# Shaping a minibinder for a DUF2203 protein

The target is a DUF2203 domain-containing protein from Anaeromyxobacter. Its binding site combines helices, a short strand and nearby loops, with hydrophobic side chains lying among polar and charged ones.

Target sequence: MDEGPRYFTVEEANDLVSDLEIEFGRVAQVRADMVACVEALGGAEVAMAILQRGEPGPAGHQDGARRLRALADQLGAAVERINGLGCLVKDLEAGLVDFYSLQDGEPVFLCWQYGEPAVSHWHPVDAGFAARQPIEGVTVRPPAFLN

The starting design, a 94-residue minibinder: MKRITPKEVFRERLEIAKNAKTPEEFRKALADYLDELEEEDTWVQYDPTEFQVAAWVLNVLFPQFSKIKIRPKEDPIIDGDGNIYVLLYVEELQ

The predicted pose of the binder on its target:
């Protein structure tokens, strides 16, 4: 519980891109299934009651309600699997992932968006995707005390 | 200081979304809610998985509001058990 985050070199972060592509492909499928499930249940208000309040669903639709809850659980599990690789999901829908790294001894985030062929950008830890900059051949190493 | 869970915030986000007729109404009401939390010194337990799943569910239920997100502010509080608490703000994506 008290271990610090994993720090990545650019090469280590790039080693995870194919695994991340698999996970975000699964997330895209869950999204499609969830949209269809919400429509079949009758819309947003019914889905809110199921997910937020634990209601069993309308008569004749209890299988749909169970499926909706399972889909939400699958999203949570996908986020946990991605985080378990040591990286951070910053925006699940946009497919934004950050990796802790170091630039000149200071913590930064390496930044990857689903669809990009490689981890090729970084930004300060106190900034976000909009502030990211290309990596210009600088190798970023994790500090030993945080591994 | 007061402490609330991500689920309590999500419940309020859903109620605001249900009642908003336009993205601008949603953004303003959400910002007002988050400002009220801050004015009342009310901090949200930070659980990144809960925040991401909640945002995703909101986007499925109310896709017209998908560009209006909440994000943690800097300078979290960490309590004696290691729980992390944040204040939140509204970010509109472009």

At the start, the binder's helix 3 supplied most of the contacts, while helix 1 lay near the target's E45, M48 and R53. In each step, a script mutated the working design, meaning the best variant so far, and the mutations were carried forward only if the result ranked better. All structures and binding effects here are model predictions, and experiments might tell a different story.

## Helix 1, the end of helix 3 and the loops

Step 1 tried R11K/E74D, which ranked about the same as the start. The binder's R11 had sat near the target's R53, positive beside positive, whereas lysine rested against the target's Q52. Shortening E74 removed a faint contact with the target's D126, and the binder's own Q52 lost touch with the target's D91.

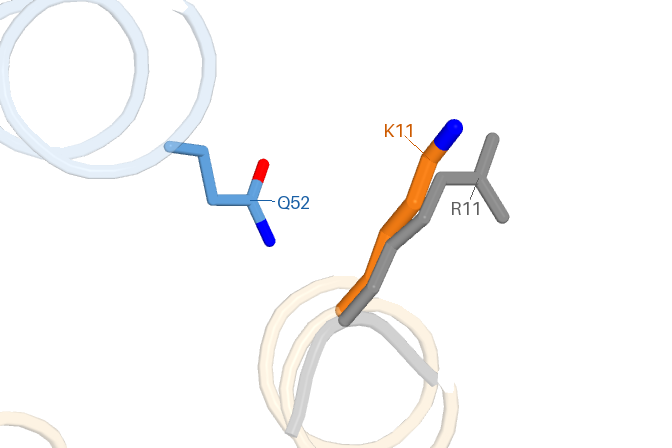
R11K beside the target's Q52, with the old side chain in gray, the new one in orange and the target in blue. Each close-up shows one of several predicted models, with close polar atoms joined by dashes; the text follows the consensus of the predictions, so the two can differ.

Step 2, V60Y, brought a predicted loss. On helix 3, the valine had nestled against the target's M34 and V35. The tyrosine variant could not be placed reliably, so its contacts are unknown, but its large ring may have been too bulky for that spot.

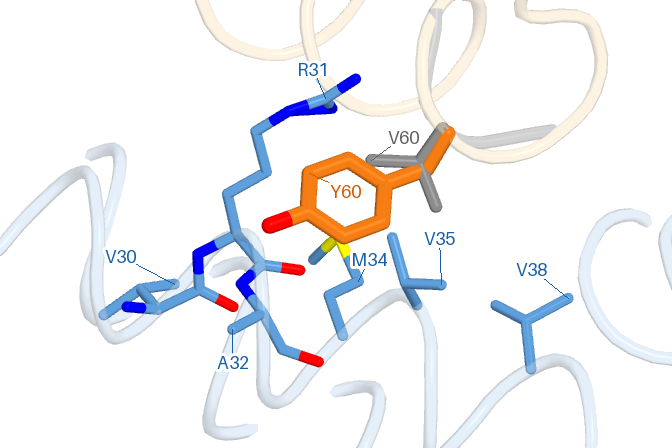
V60Y laid onto the earlier design's pose, with the target's V30, R31, A32, M34, V35 and V38.

With R13V, step 3 ranked better and became the working design. Neither arginine nor valine at this helix 1 position touched the target consistently, and the only other change was that the binder's Q52 lost contact with the target's D91. The contacts do not explain the gain.

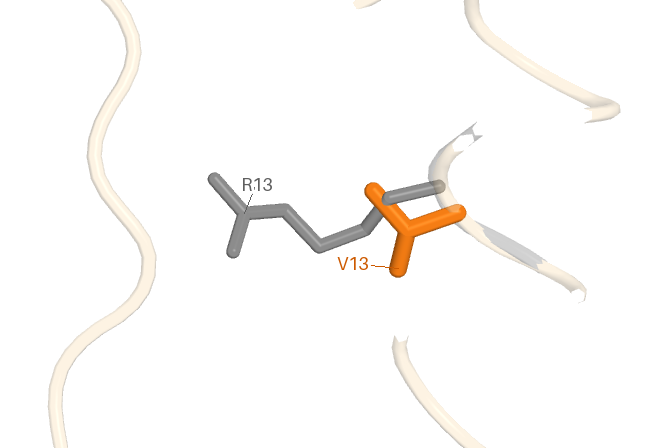
R13V, with no target residue close enough to be drawn.

Step 4 introduced L14I/P63R and ranked worse. The binder's L14 had reached the target's M48 and Q52, while isoleucine kept only M48. In the loop after helix 3, the new arginine put a positive charge near the target's R31. The binder's N59 also lost a hydrogen bond to the target's E93, although binder residues T49 and L61 gained contacts. Poorer fit or charge repulsion could be responsible, but neither mutation was tried alone.

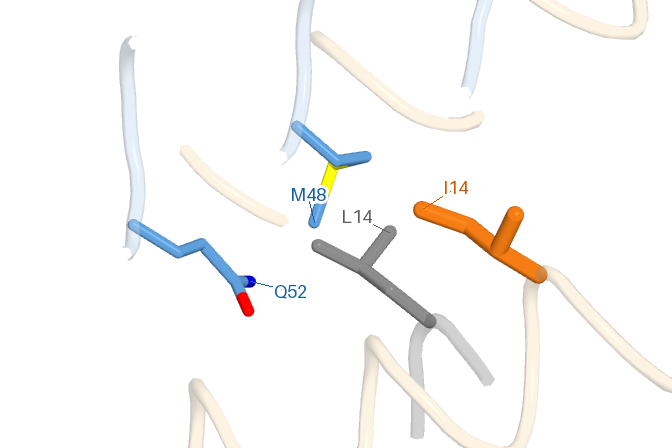
L14I with the target's M48 and Q52.

K7D, in step 5, left the ranking essentially unchanged. The helix 1 lysine had only grazed the target's Q52, and aspartate made no lasting contact. Other binder residues picked up contacts with the target's E80, D91 and D126, to no net benefit.

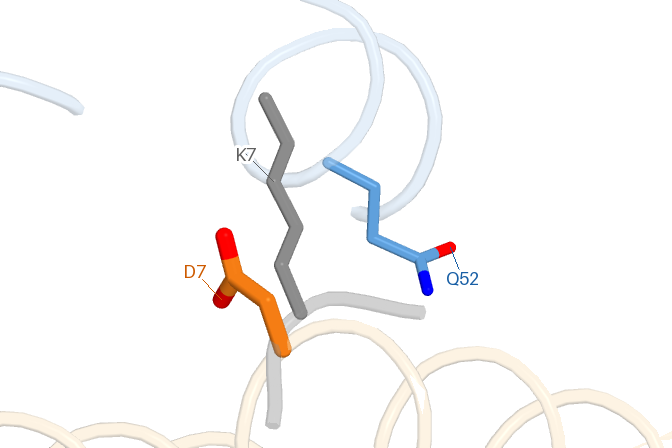
K7D near the target's Q52.

Step 6 made the binder mutation L93Q, with neither a predicted gain nor a loss. This loop position stayed clear of the target whether hydrophobic or polar. A salt bridge between the binder's R71 and the target's D91 disappeared without evident cost.

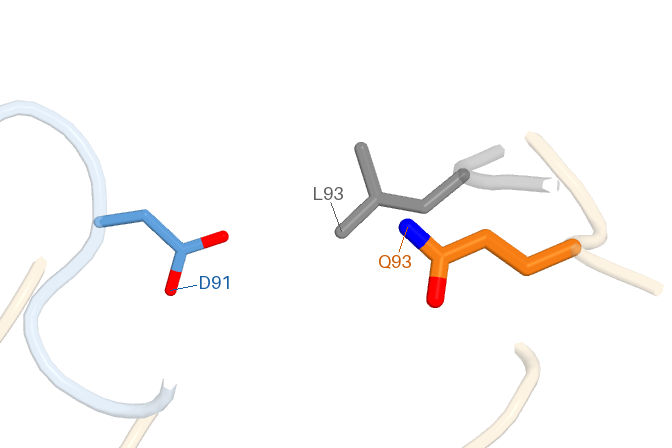
L93Q with the target's D91.

In step 7, E15D ranked level with the working design. The helix 1 glutamate had brushed the target's M48, and aspartate, one carbon shorter, gave up that apparently unimportant contact.

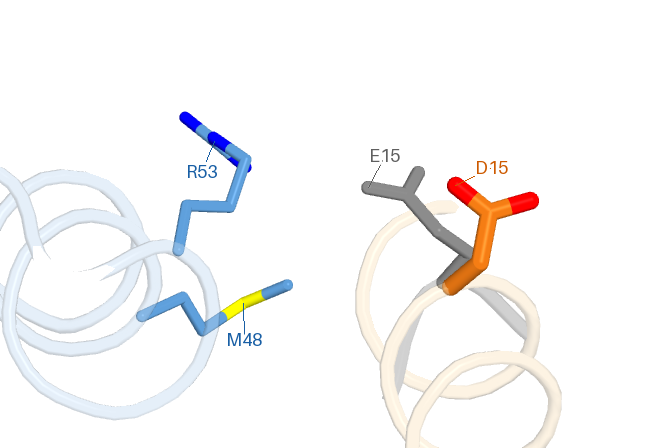
E15D with the target's M48 and R53.

Step 8 tried K18A, and the ranking held steady. The binder's lysine had lain against the target's E45 and formed a salt bridge with it; alanine did neither. Salt bridges at an interface's edge often contribute little because water competes for both charges, which may apply here.

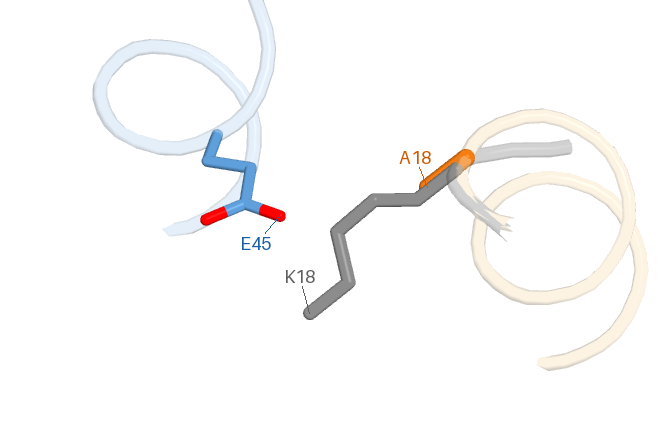
K18A opposite the target's E45.

K7M made no appreciable difference in step 9. Methionine settled against the target's Q52 more fully than lysine had. With positive, negative and hydrophobic residues all ranking alike, binder position 7 appeared to have little preference.

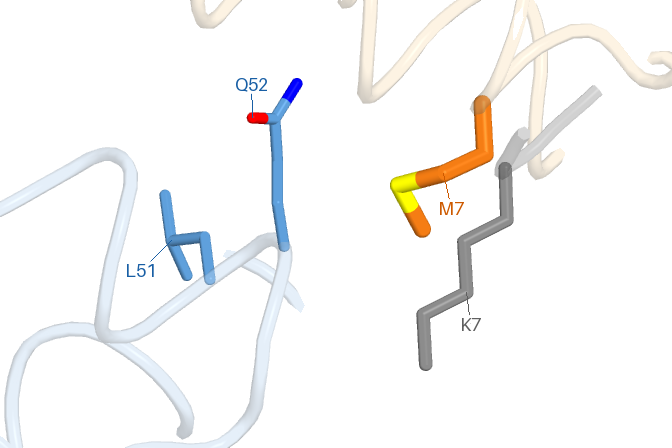
K7M with the target's L51 and Q52.

## Along helix 3 and its flanks

Step 10, P48N, produced a large predicted gain and was carried forward. The proline, early in the binder's helix 3, had not engaged the target. Asparagine formed hydrogen bonds to the target's N83 and the backbone of its V89. Next door, the binder's T49 gained contact with the target's G76 and E80, including a hydrogen bond to E80, while the binder's W56 lost contact with the target's V30.

An asparagine amide can both donate and accept hydrogen bonds, which proline's side chain cannot. It probably anchored this end of helix 3 to a target helix and the adjacent strand at once.

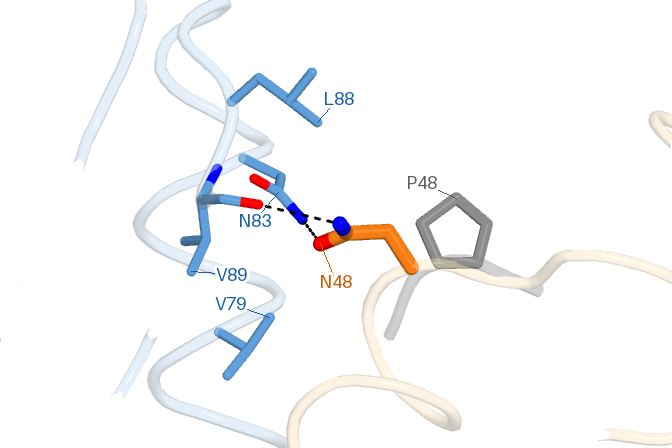
P48N among the target's V79, N83, L88 and V89.

Step 11 introduced V13A/W56M, which ranked better, so both mutations joined the working design. Binder position 13 still lay off the interface. At position 56, methionine gave up tryptophan's contact with the target's V27 but kept R31, L75, L92 and E93. The binder's R11 also gained a hydrogen bond to the backbone of the target's Q52. A flexible side chain may fit more easily than tryptophan's broad double ring, though the gain cannot be assigned to either mutation alone.

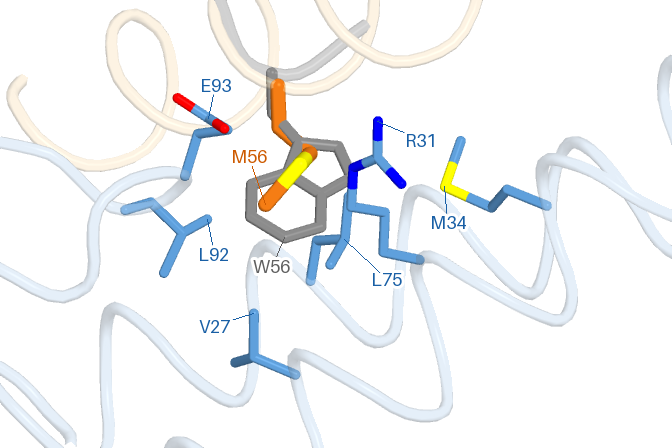
W56M surrounded by the target's V27, R31, M34, L75, L92 and E93.

T49K/E74H, in step 12, ranked about the same. Lysine preserved threonine's contacts with the target's G76, V79 and E80, exchanging the hydrogen bond to E80 for a salt bridge. Histidine lay against the target's D126 as glutamate had. Together, these seemingly better charge matches offered no predicted advantage.

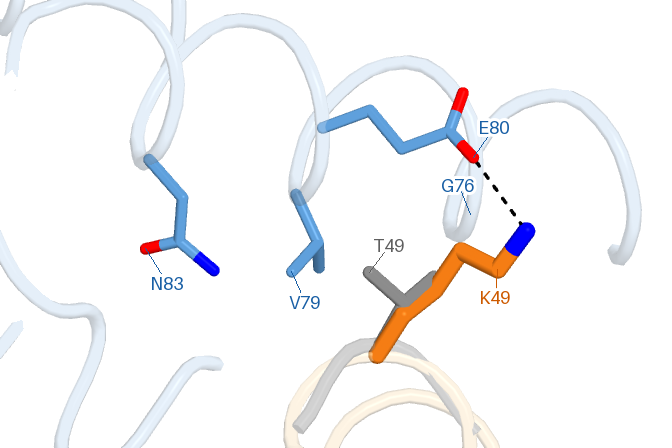
T49K with the target's G76, V79, E80 and N83.

Step 13 applied E15D to the updated working design, again without moving the ranking. Aspartate kept a glancing contact with the target's M48 and lost one with R53, consistent with a peripheral role for this position.

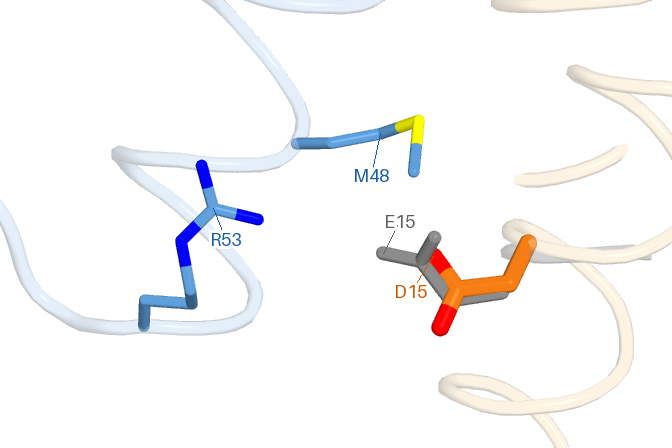
E15D near the target's M48 and R53.

In step 14, R11G/P63S came out even. Glycine lost the arginine's hydrogen bond to the backbone of the target's Q52, and serine lost proline's faint contact with the target's R31. Meanwhile, the binder's K7 gained a backbone hydrogen bond with that same Q52, and its V60 reached R31, which may have compensated.

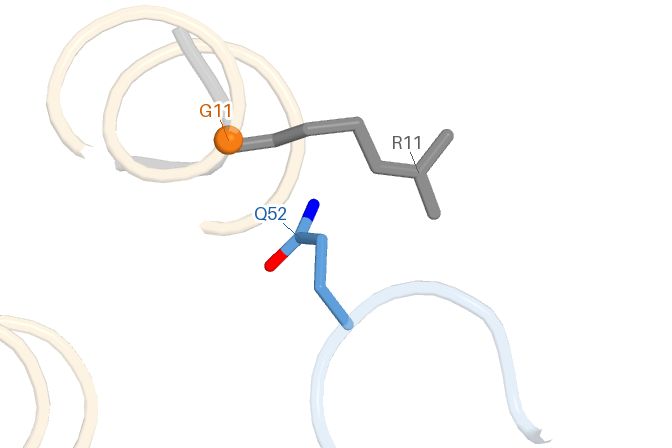
R11G beside the target's Q52.

Step 15, T49N, also left the ranking where it was. Asparagine stayed against the target's G76 and V79, trading the interactions with E80 for a hydrogen bond to the G76 backbone. Threonine, lysine and asparagine each found a polar partner here, which may explain the position's tolerance.

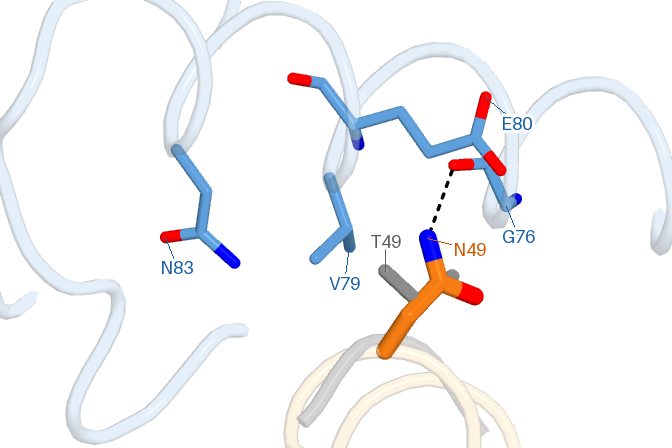
T49N with the target's G76, V79, E80 and N83.

For M56F in step 16, the prediction was no real change. Phenylalanine retained methionine's contacts and reached the target's V27, while the binder's V60 gained contact with the target's R31. An aromatic ring was evidently acceptable, but reaching V27 brought no apparent reward.

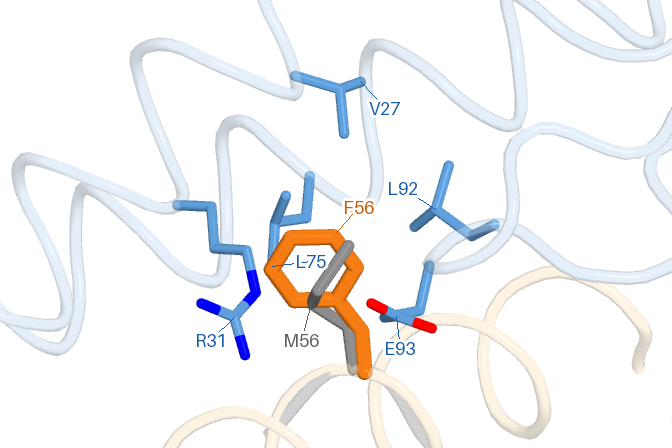
M56F among the target's V27, R31, L75, L92 and E93.

Step 17 tried L61R and ranked worse. Leucine had covered the target's V38, A44 and A47, whereas arginine touched only A44. The binder's F62 lost its contact with A44, and its R11 and L14 lost their interactions with the target's Q52. New contacts with the target's R31 and D91 did not make up for this. A long, charged side chain probably suited this nonpolar patch poorly.

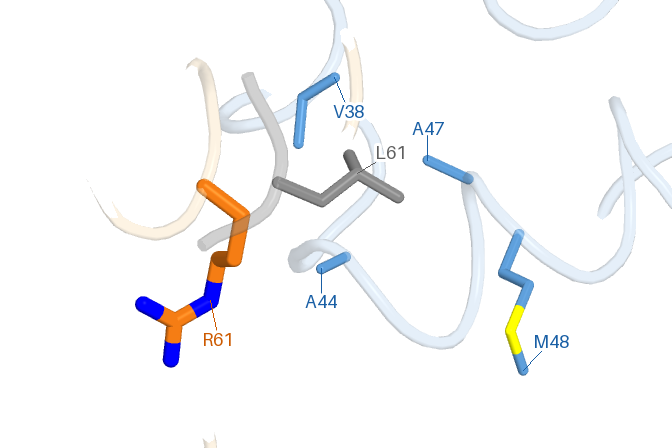
L61R against the target's V38, A44, A47 and M48.

N48D/V60A, in step 18, gave a large predicted loss. Aspartate lost the hydrogen bonds to the target's N83 and V89 and merely skimmed that surface; unlike asparagine, its charged side chain cannot donate a hydrogen bond. Alanine kept contact with the target's M34 but fell short of V35. The binder's R11 and T49 also lost interactions, though its L61 reached the target's M48. Both mutations plausibly hurt, but their shares cannot be separated.

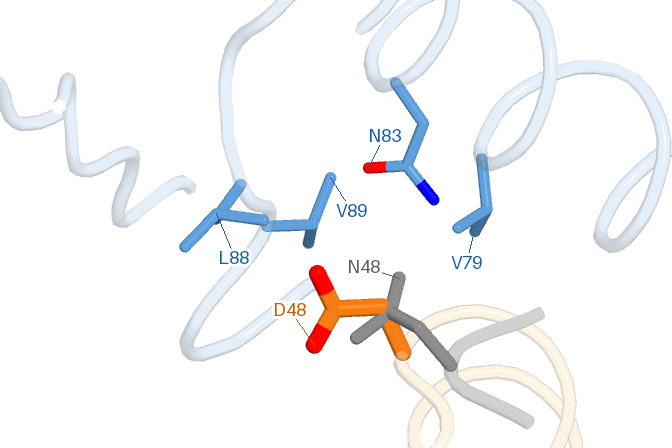
N48D with the target's V79, N83, L88 and V89.

## The whole interface

The best design was the one from step 11. It ranked far better than the start, had a confidently predicted interface and carried the net mutations R13A/P48N/W56M.

Its sequence: MKRITPKEVFREALEIAKNAKTPEEFRKALADYLDELEEEDTWVQYDNTEFQVAAMVLNVLFPQFSKIKIRPKEDPIIDGDGNIYVLLYVEELQ

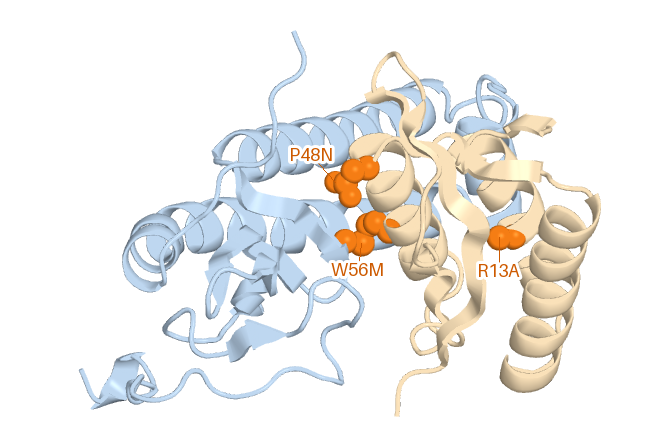
The final complex, with the target in pale blue, the binder in pale orange and the side chains that differ from the start as orange spheres.

The predictions favor a binder whose helix 3 carries the interface, with hydrogen bonds at one end and hydrophobic contacts toward the other. The clearest preference is for asparagine at binder position 48, linking the target's N83 to the backbone of its V89, while position 49 accepts several polar residues. The binder's Q52 hydrogen-bonds to the backbone of the target's K90 and L92, and its K69 pairs with the target's D91 and E93, although neither was tested by mutation.

Farther along the binder, the predictions favor medium-sized hydrophobic side chains: methionine or phenylalanine at 56, valine at 60 and leucine at 61. On helix 1, positions 7, 11, 15 and 18 appear tolerant, and a small nonpolar residue is preferred to arginine at 13, for reasons the contacts do not reveal.

The predictions argue against tyrosine at 60 and arginine at 61, and against the combinations N48D/V60A and L14I/P63R. Overall, they favor well-placed hydrogen bonds and a close hydrophobic fit over extra charge pairs at the rim.